The target is an IclR family transcriptional regulator from Alphaproteobacteria; the chain used may be a single domain of it.

Target sequence: MPANRTESVERAMSILSAFSTQRPILSLAELAEETGLHKSTILRLTNSMMIYGFVQRDNDGLFSVGPSVWRLGLIFRRDFTKREHVAPSLKILAEATGETASFYVRSGNERICLYRENSPNLLRFHVEEGMRLQLSTGASGLVLRHFSGEDVGDLGKFNKNGTVSSVGQTNPNISSVATPVFDAGGDLIGALTVSGLANRFDAEARANTVPLLESLARSLTTN

Starting binder sequence, 64 residues: DIREILLSLKNFSKEQVIRSLEVLLEYAEKNGDKEDAELVKEFIEAVKDSPEAYEEFLRELAKR

Folding the sequences together gives this model.
């Protein structure tokens, strides 16, 4: 852990972190509640953040993320595979399995949900694109760790093609299957994943998913 | 290989298979992959026709 940290910078970052897909627009009071910061501190910090385009405030005084966040997101994703490359596979997986399909990439000690296709079912596993998640011990995390050279121990029950399942590792009610995707040079570019409610996406459903998941992952390699 | 993807659908329900094939057809047509699009159309027809037609299509597909 870094020994020297700048409190005012961390406070500004905490304001950005308060926004989510569920709460994309927040009042001053909601920001104070979410961050634990005094309203006067939030106003002072957001004035600076607005100058740089990271936060915006509407005519009713409600806050949302600003356009600089979008631009930096495009820059961050420049080195990862393009949505167009992966999106058809995600949609096919979601339609075939009835579950949520996701493409995760590794960033340091985290995995990022880079692209996602929601399950067509209203009751479903939820993940948002851009979410930073611990690598942890879910199927996608195991794939990303293992194929980047880490020892994943007893949880790494990969089949011959590198596919692994997990049940209840990140959330006791969630199960998943993941397989690696490599570029033409053999370098890992991400994990193709199907995740769903454990009682619905059960062992048989996961086993049925494996051939489709693997064939789609292979189709991505040729580009 | 489109053939591998099509064969991998065999363990899903008829409804799920048709929905997946419609997505696959859309992308094959958008990309101008006429042979793939025609094969997918044949698969859709077989699935909709009868269990016997579907099983026969799977057997023939595995031989190619």
């Amino acid at each position: 852990m870094p020994a020297n940290r700048t409190e005012s910078v961390e406070r500004a970052m905490s304001i950005l972190s308060a926004f989510s897909t569920q709460r994309p627009i927040l009042s001053l009071a909601e920001l104070a509640e979410e961050t634990g910061l005094h309203k006067s501190t939030i106003l002072r910090l957001t004035n600076s953040m607005m100058i740089y385009g990271f936060v915006q405030r509407d005519n009713d005084g409600l806050f949302s993320v600003g356009p600089s966040v979008w631009r930096l997101g495009l820059i961050f994703r420049r080195d990862f595979t393009k949505r167009e490359h992966v999106a058809p596979s995600l949609k096919i997986l979601a339609e075939a399995t009835g579950e949520t399909a996701s493409f995760y990439v590794r960033s340091g000690n985290e995995r990022i949900c880079l692209y996602r296709e929601n399950s067509p079912n209203l009751l479903r596993f939820h993940v948002e694109e851009g979410m930073r998640l611990q690598l942890s011990t879910g199927a996608s995390g195991l794939v990303l760790r293992h194929f980047s050279g880490e020892d994943v121990g007893d949880l790494g029950k990969f089949n011959k093609n590198g596919t692994v399942s997990s049940v209840g590792q990140t959330n006791p009610n969630i199960s998943s299957v993941a397989t690696p995707v490599f570029d033409a040079g053999g370098d890992l570019i991400g994990a193709l994943t199907v995740s769903g409610l454990a009682n619905r996406f059960d062992a048989e459903a996961r086993a049925n998913t494996v051939p489709l998941l693997e064939s789609l992952a292979r189709s991505l390699t040729t580009n | 290989d489109i053939r591998e993807i099509l064969l991998s659908l065999k363990n899903f329900s008829k409804e799920q298979v048709i929905r997946s094939l419609e997505v696959l057809l859309e992308y094959a047509e958008k990309n101008g992959d006429k042979e793939d699009a025609e094969l997918v159309k044949e698969f859709i027809e077989a699935v909709k026709d009868s269990p016997e037609a579907y099983e026969e299509f799977l057997r023939e597909l595995a031989k190619r």

The structures and all the effects on binding described here come out of a structure prediction model; none has been measured at the bench.

The first mutant carries arginine in place of Phe12, in the loop after the binder's first helix, and glutamine in place of Glu26, on its second helix. It ranks far worse than the starting design, which stays the incumbent. Phe12 rests against the target's Ala96, Thr97, Asn208 and Leu212. Arg12 keeps only Ala96 from that set and adds a hydrogen bond to the backbone of the target's Asn208. Elsewhere, the binder's Asn11 loses its contact with Asn208, and its Arg19 loses a salt bridge with the target's Glu95. Residue 26 does not reach the target in either version. A likely reason is that a charged side chain is a poor partner for nonpolar Leu212.

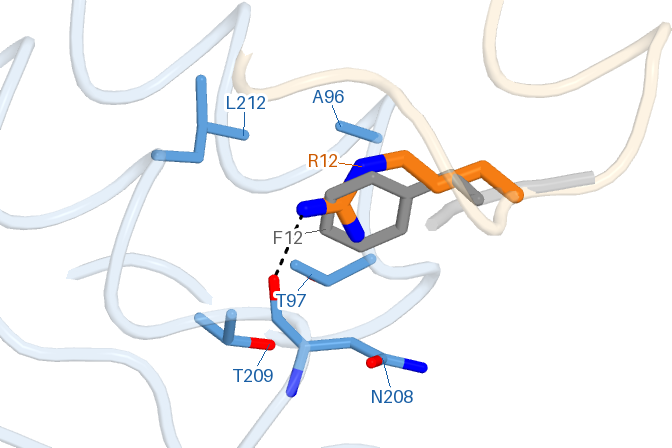
Arginine in place of Phe12, with the target's Ala96, Thr97, Asn208, Thr209 and Leu212; old side chain gray, new one orange, target residues blue. In every panel, a dashed line is a polar contact in that particular model; the text counts only contacts that most of the models share.

The next mutant has four changes: threonine in place of Ile2, leucine in place of Phe12, methionine in place of Leu24 and glutamate in place of Tyr27. The calculation strongly disfavors it, and the incumbent is kept. Leu12 still touches the target's Ala96 and Asn208 but no longer Thr97 or Leu212. On the second helix, Met24 stays against the target's Ile92 and Glu27 against its Pro88, while residue 2 touches nothing before or after. The binder's Ser8 also loses its hydrogen bond to the target's Ser215. Leucine is smaller than phenylalanine and not aromatic, which may explain the thinner contact at position 12, though the four changes cannot be separated.

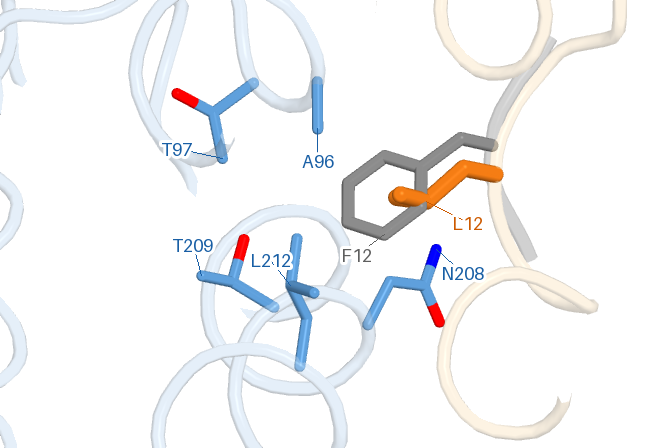
Leucine in place of Phe12, with the target's Ala96, Thr97, Asn208, Thr209 and Leu212.

Now alanine goes in place of Ser8, on the first helix, and methionine in place of Ile44, on the third. This mutant ranks better and becomes the incumbent, with both changes carried forward. Ser8 sits against the target's Pro211 and Leu212 and hydrogen-bonds to its Ser215. Ala8 gives up that hydrogen bond and keeps the other two contacts. Residue 44 is away from the target in both versions. A small nonpolar side chain plausibly suits Pro211 and Leu212, but neither change is tested alone.

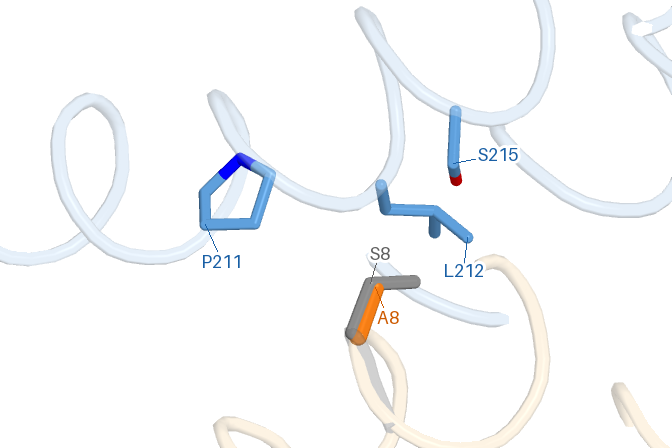
Alanine in place of Ser8, with the target's Pro211, Leu212 and Ser215.

Four changes follow, around the loop and second helix: tyrosine in place of Phe12, lysine in place of Arg19, tyrosine in place of Ser20 and arginine in place of Val23. The mutant is computed to be highly unfavorable, so the incumbent does not change. The model finds no reliable placement for it, and its new contacts cannot be read. In the incumbent, Arg19 pairs with the target's Glu95, Ser20 hydrogen-bonds to the backbone of Ala96, and Val23 lies against Lys91 and Ile92. One possible factor is that Arg23 brings a positive charge toward Lys91, which is also positive.

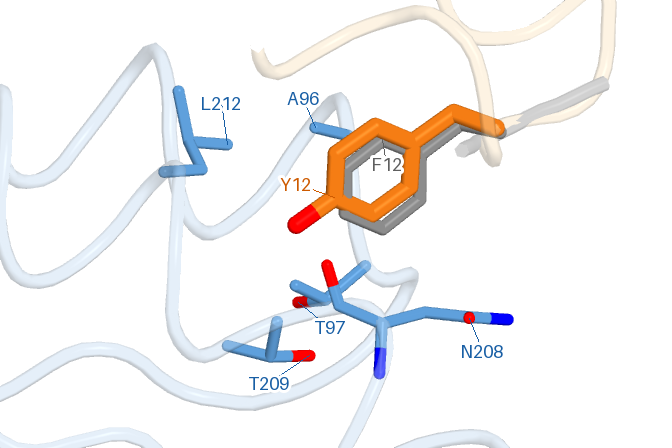
Tyrosine in place of Phe12, the mutant laid onto the earlier design's pose, with the target's Ala96, Thr97, Asn208, Thr209 and Leu212.

Another mutant puts leucine in place of Ala8, leucine in place of Asn11, histidine in place of Gln16 and tryptophan in place of Tyr27. It is expected to hurt binding badly, and the incumbent stands. Leu8 keeps the target's Pro211 but loses Leu212. Leu11 still touches Asn208 without the hydrogen bond that Asn11 makes to that residue's backbone. His16 preserves both the contact with Ala96 and the hydrogen bond to its backbone, and Trp27 remains on Pro88. Phe12 gains Thr209, while Ile5 loses Ser215. The larger side chain at position 8 may fit less well than alanine, but the drop belongs to the set of four.

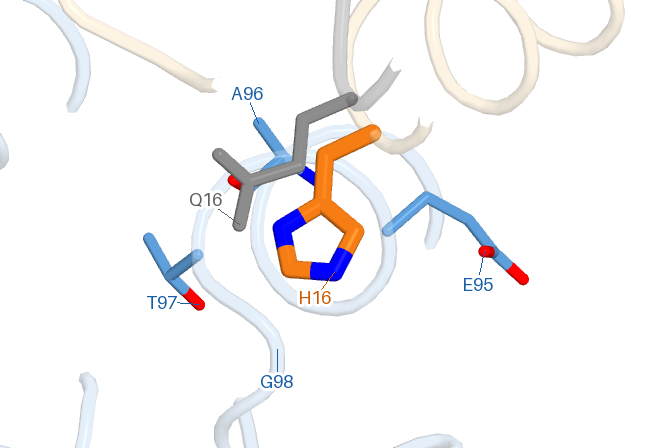
Histidine in place of Gln16, with the target's Glu95, Ala96, Thr97 and Gly98.

The following mutant combines histidine in place of Ile5, tyrosine in place of Asn11, leucine in place of Phe12 and glutamate in place of Tyr27. It ranks far worse, and none of the four is kept. Yet several contacts grow. His5 adds a hydrogen bond to the target's Ser215 while still touching Ser215 and Leu216, Tyr11 reaches Pro211 as well as Asn208, and the binder's Glu26 forms a salt bridge with Lys91. Leu12, however, is left with Asn208 alone, without Ala96, Thr97 or Leu212. The added polar contacts probably do not make up for that nonpolar loss.

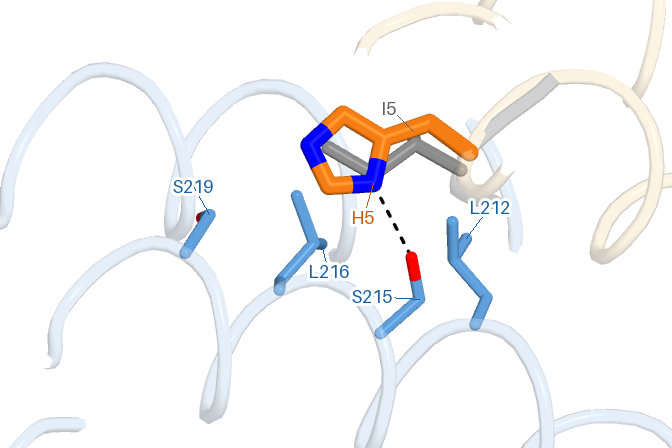
Histidine in place of Ile5, with the target's Leu212, Ser215, Leu216 and Ser219.

Here serine replaces Asp1, alanine replaces both Asn11 and Ser20, and glutamate again takes the place of Tyr27. The calculation favors this mutant, and it becomes the incumbent with all four changes. Ala11 still touches the target's Asn208 but drops the hydrogen bond to its backbone. Ala20 likewise trades a hydrogen bond to the backbone of Ala96 for simple contact with that residue. Glu27 stays against Pro88, as Tyr27 did, and residue 1 touches nothing. Small nonpolar side chains may be enough at positions 11 and 20, though the gain cannot be assigned to any one change.

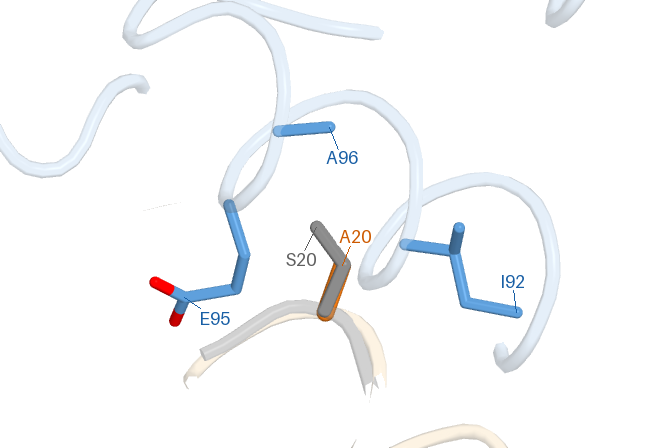
Alanine in place of Ser20, with the target's Ile92, Glu95 and Ala96.

Two changes come next in binder loops: leucine in place of Asp33 and glutamate in place of Asp49. The mutant ranks worse, and the incumbent remains. Neither position touches the target before or after, so the contacts do not explain the loss.

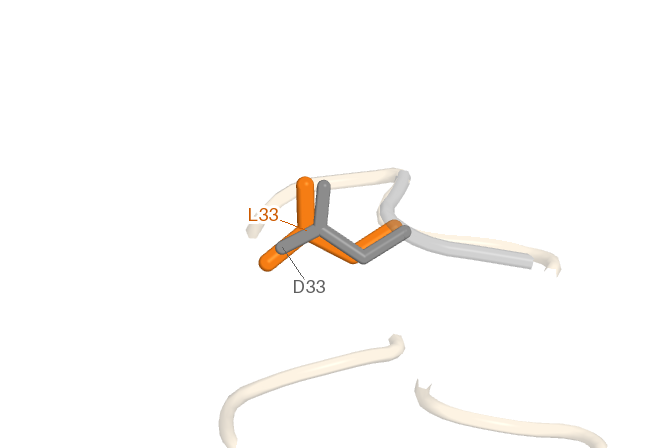
Leucine in place of Asp33; no target residue is close enough to be drawn.

On the second helix, leucine goes in place of Ile18 and histidine in place of Asn31. The calculation neither favors nor disfavors this mutant to any real degree, and the incumbent is retained. Both residues are out of the target's reach in either form, which fits the lack of effect.

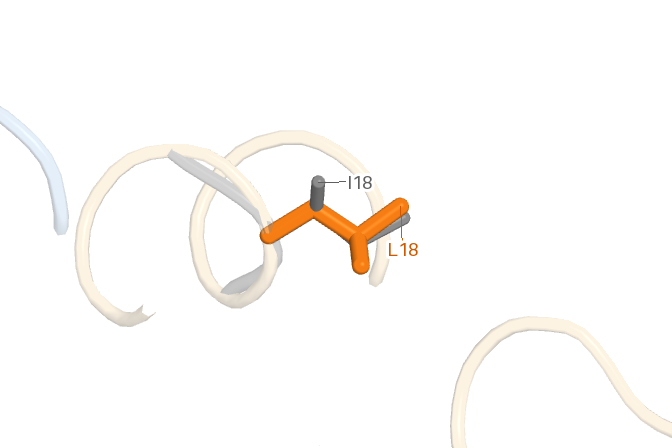
Leucine in place of Ile18; no target residue is close enough to be drawn.

The next mutant has valine in place of Phe12 and tryptophan in place of Val23. It is computed to be far less favorable, so both changes are dropped. Its placement on the target is too uncertain for the new contacts to be read. What is at stake is clear from the incumbent: Phe12 spans Ala96, Thr97, Asn208 and Leu212, and Val23 lies against Lys91 and Ile92. Val12 is much smaller than phenylalanine and Trp23 much larger than valine, so either size mismatch could contribute.

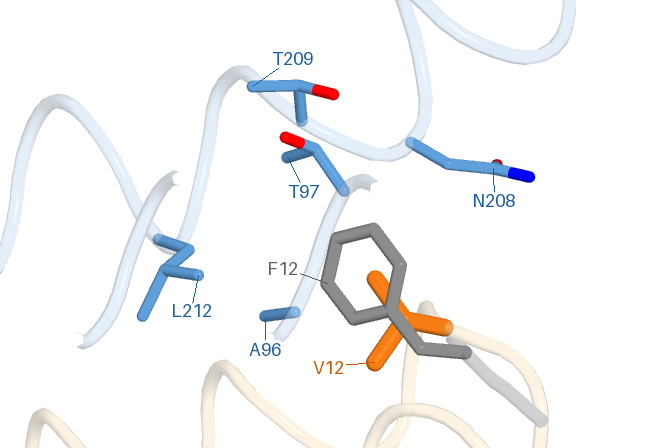
Valine in place of Phe12, with the target's Ala96, Thr97, Asn208, Thr209 and Leu212.

Leucine in place of Ile18 returns, this time with glutamine in place of Arg64 at the end of the chain. The mutant ranks about level with the incumbent, which is not replaced. Neither residue meets the target in either version, so no interface contact is at stake.

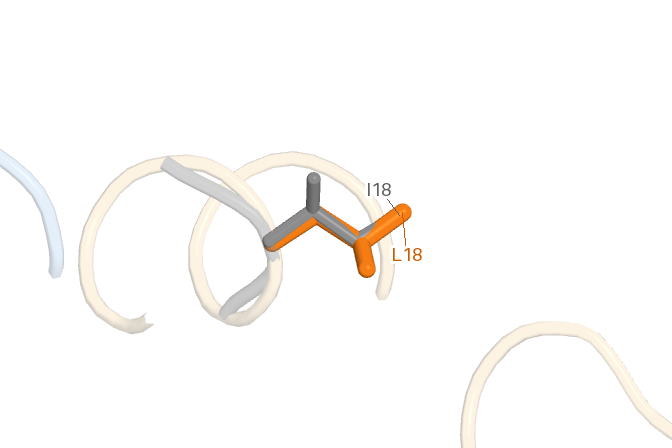
Leucine in place of Ile18, here alongside the change at Arg64; no target residue is close enough to be drawn.

Threonine now stands in place of Ile5, on the first helix, and in place of Ser13, in the loop. The predicted effect is about nil, and the incumbent stays. Ile5 rests against the target's Ser215 and Leu216; Thr5 gives up that contact and hydrogen-bonds to Ser215 instead. Residue 13 has no contact in either form. The polar side chain probably gains with Ser215 roughly what it loses in nonpolar contact.

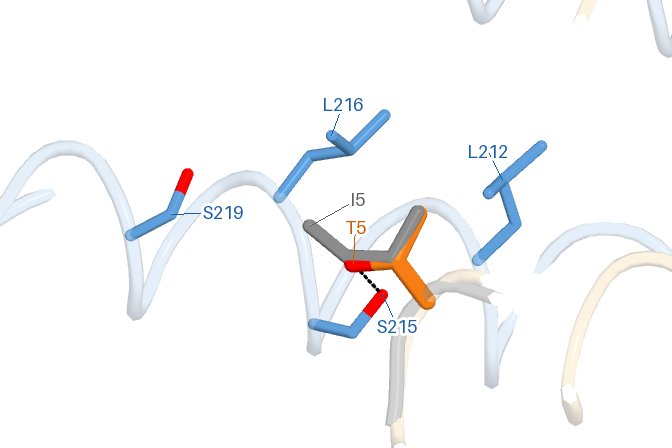
Threonine in place of Ile5, with the target's Leu212, Ser215, Leu216 and Ser219.

Another four-change mutant has leucine in place of Phe12, glutamate in place of Gln16, glutamine in place of Arg19 and leucine in place of Ala20. It ranks far worse, and the incumbent holds. The model cannot place it dependably, so only the contacts at risk are known: Phe12's four, Gln16's hydrogen bond to the backbone of Ala96, Arg19's salt bridge with Glu95 and Ala20's contact with Ala96. Gln19 has no charge to pair with Glu95, which may be part of the loss.

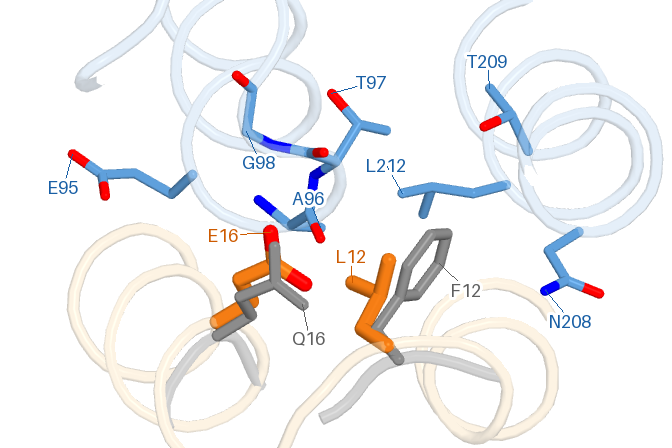
Leucine in place of Phe12 and glutamate in place of Gln16, the mutant laid onto the earlier design's pose, with the target's Glu95, Ala96, Thr97, Gly98, Asn208, Thr209 and Leu212.

Methionine then goes in place of both Ala11 and Ala20, with serine in place of Arg19 and arginine in place of Glu27. This mutant is strongly disfavored by the calculation, and all four changes are left behind. Again no trustworthy placement emerges. In the incumbent, Ala11 touches Asn208, Ala20 touches Ala96, and Glu27 touches Pro88. Ser19 is short and uncharged, so it cannot replace Arg19's salt bridge with Glu95, a plausible part of the problem.

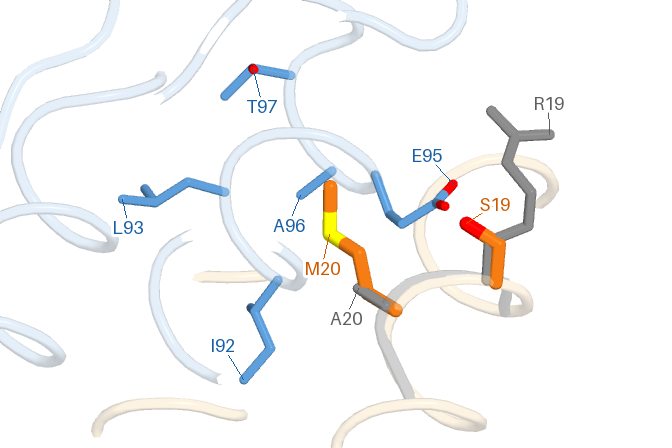
Methionine in place of Ala20 and serine in place of Arg19, the mutant laid onto the earlier design's pose, with the target's Ile92, Leu93, Glu95, Ala96 and Thr97.

This mutant places tyrosine in place of Glu4, arginine in place of Gln16, histidine in place of Arg19 and methionine in place of Ala20. It is expected to hurt binding severely, and the incumbent is unchanged. Arg16 does well on its own terms, hydrogen-bonding to the backbones of both Ala96 and Thr97, and Met20 touches Glu95 as well as Ala96. But Tyr4 loses the salt bridge with the target's Arg218 and only grazes Ser215, His19 has just a slight contact with Glu95, and Phe12 lets go of Thr97 and Asn208. The loss of two charge pairs is a likely contributor.

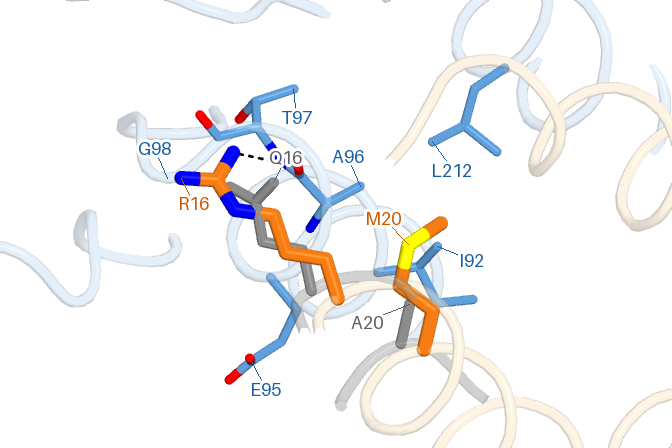
Arginine in place of Gln16 and methionine in place of Ala20, with the target's Ile92, Glu95, Ala96, Thr97, Gly98 and Leu212.

Next come leucine in place of Ile5, proline in place of Ala8, tryptophan in place of Arg19 and glutamine in place of Glu27. The mutant ranks far worse, and the incumbent is kept. Most contacts survive: Leu5 on Ser215 and Leu216, Pro8 on Pro211 and Leu212, Gln27 on Pro88. The backbone of the binder's Glu4 even gains a hydrogen bond to Ser215. Trp19 still touches Glu95 but, being uncharged, forms no salt bridge, and that may account for some of the drop. The contacts alone do not explain its size.

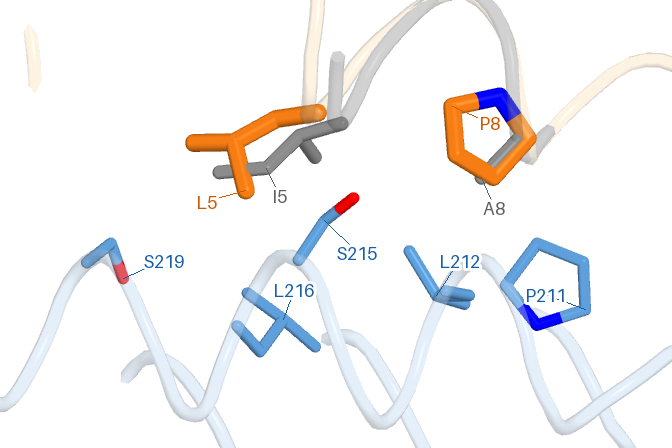
Leucine in place of Ile5 and proline in place of Ala8, with the target's Pro211, Leu212, Ser215, Leu216 and Ser219.

The last mutant pairs threonine in place of Ile5 with leucine in place of Ile18. It is computed to be no better and no worse in any clear way, so the incumbent stands. Thr5 again exchanges contact with Ser215 and Leu216 for a hydrogen bond to Ser215, and residue 18 remains clear of the target. As before, the exchange looks roughly even.

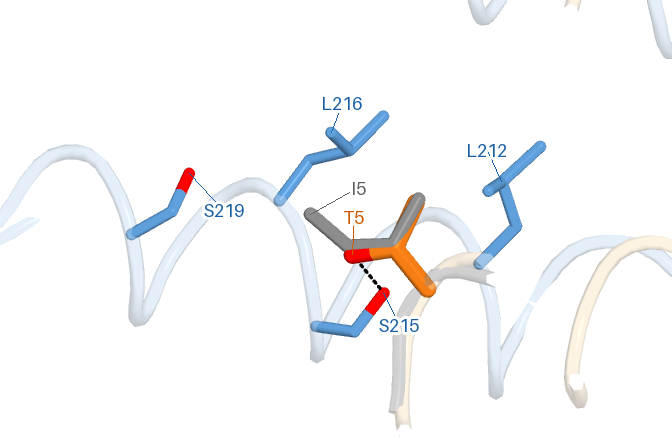
Threonine in place of Ile5, here alongside the change at Ile18, with the target's Leu212, Ser215, Leu216 and Ser219.

The best design overall is therefore the mutant with Ser1, Ala11, Ala20 and Glu27, which also carries Ala8 and Met44 from the earlier gain. It ranks better than the starting design, and its interface is modelled with confidence.

Final binder sequence: SIREILLALKAFSKEQVIRALEVLLEEAEKNGDKEDAELVKEFMEAVKDSPEAYEEFLRELAKR

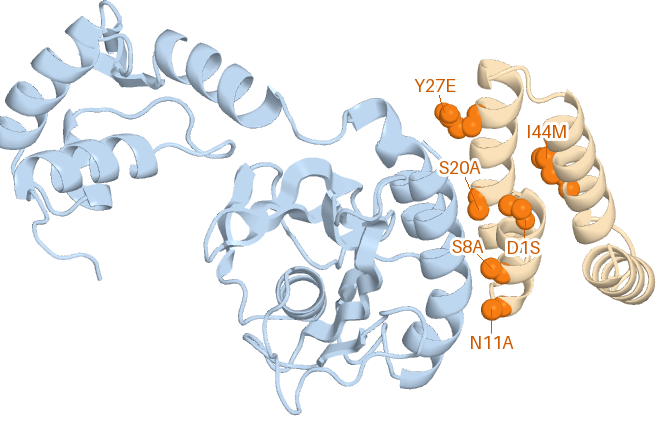
The whole final complex, target pale blue and binder pale orange, with the side chains that differ from the start as orange spheres.

What this target wants, as far as the predictions go, is two binder helices and the loop between them laid against its helical surface. In the loop, they favor phenylalanine at position 12, touching Ala96, Thr97, Asn208 and Leu212. Every mutant with arginine, leucine, tyrosine or valine there ranks far worse; other changes always come along, but in the arginine case the only other one is at a residue that never touches the target. On the second helix, they favor arginine at position 19, paired with Glu95. Lysine, glutamine, serine, histidine and tryptophan all appear only in mutants that rank far worse, so even keeping the positive charge is no proven substitute.

Small side chains look suitable at positions 8, 11 and 20. Alanine enters each in a mutant that ranks better, while the larger replacements come only in mutants that fall far behind, always in company. Position 23 seems to want a modest nonpolar side chain against Lys91 and Ile92, with arginine and tryptophan best avoided. Glutamine at 16, bonded to the backbone of Ala96, and glutamate at 4, paired with Arg218, are sensible to keep, though their replacements are never tested alone. Position 5 is more forgiving, since isoleucine and threonine come out about equal. Glutamate at 27 works in the best design, yet it also appears in poor mutants, so it is no remedy for losses elsewhere. Finally, residues away from the interface are not always free to change: those at 18 are neutral here, but the paired loop changes at 33 and 49 are predicted to cost something.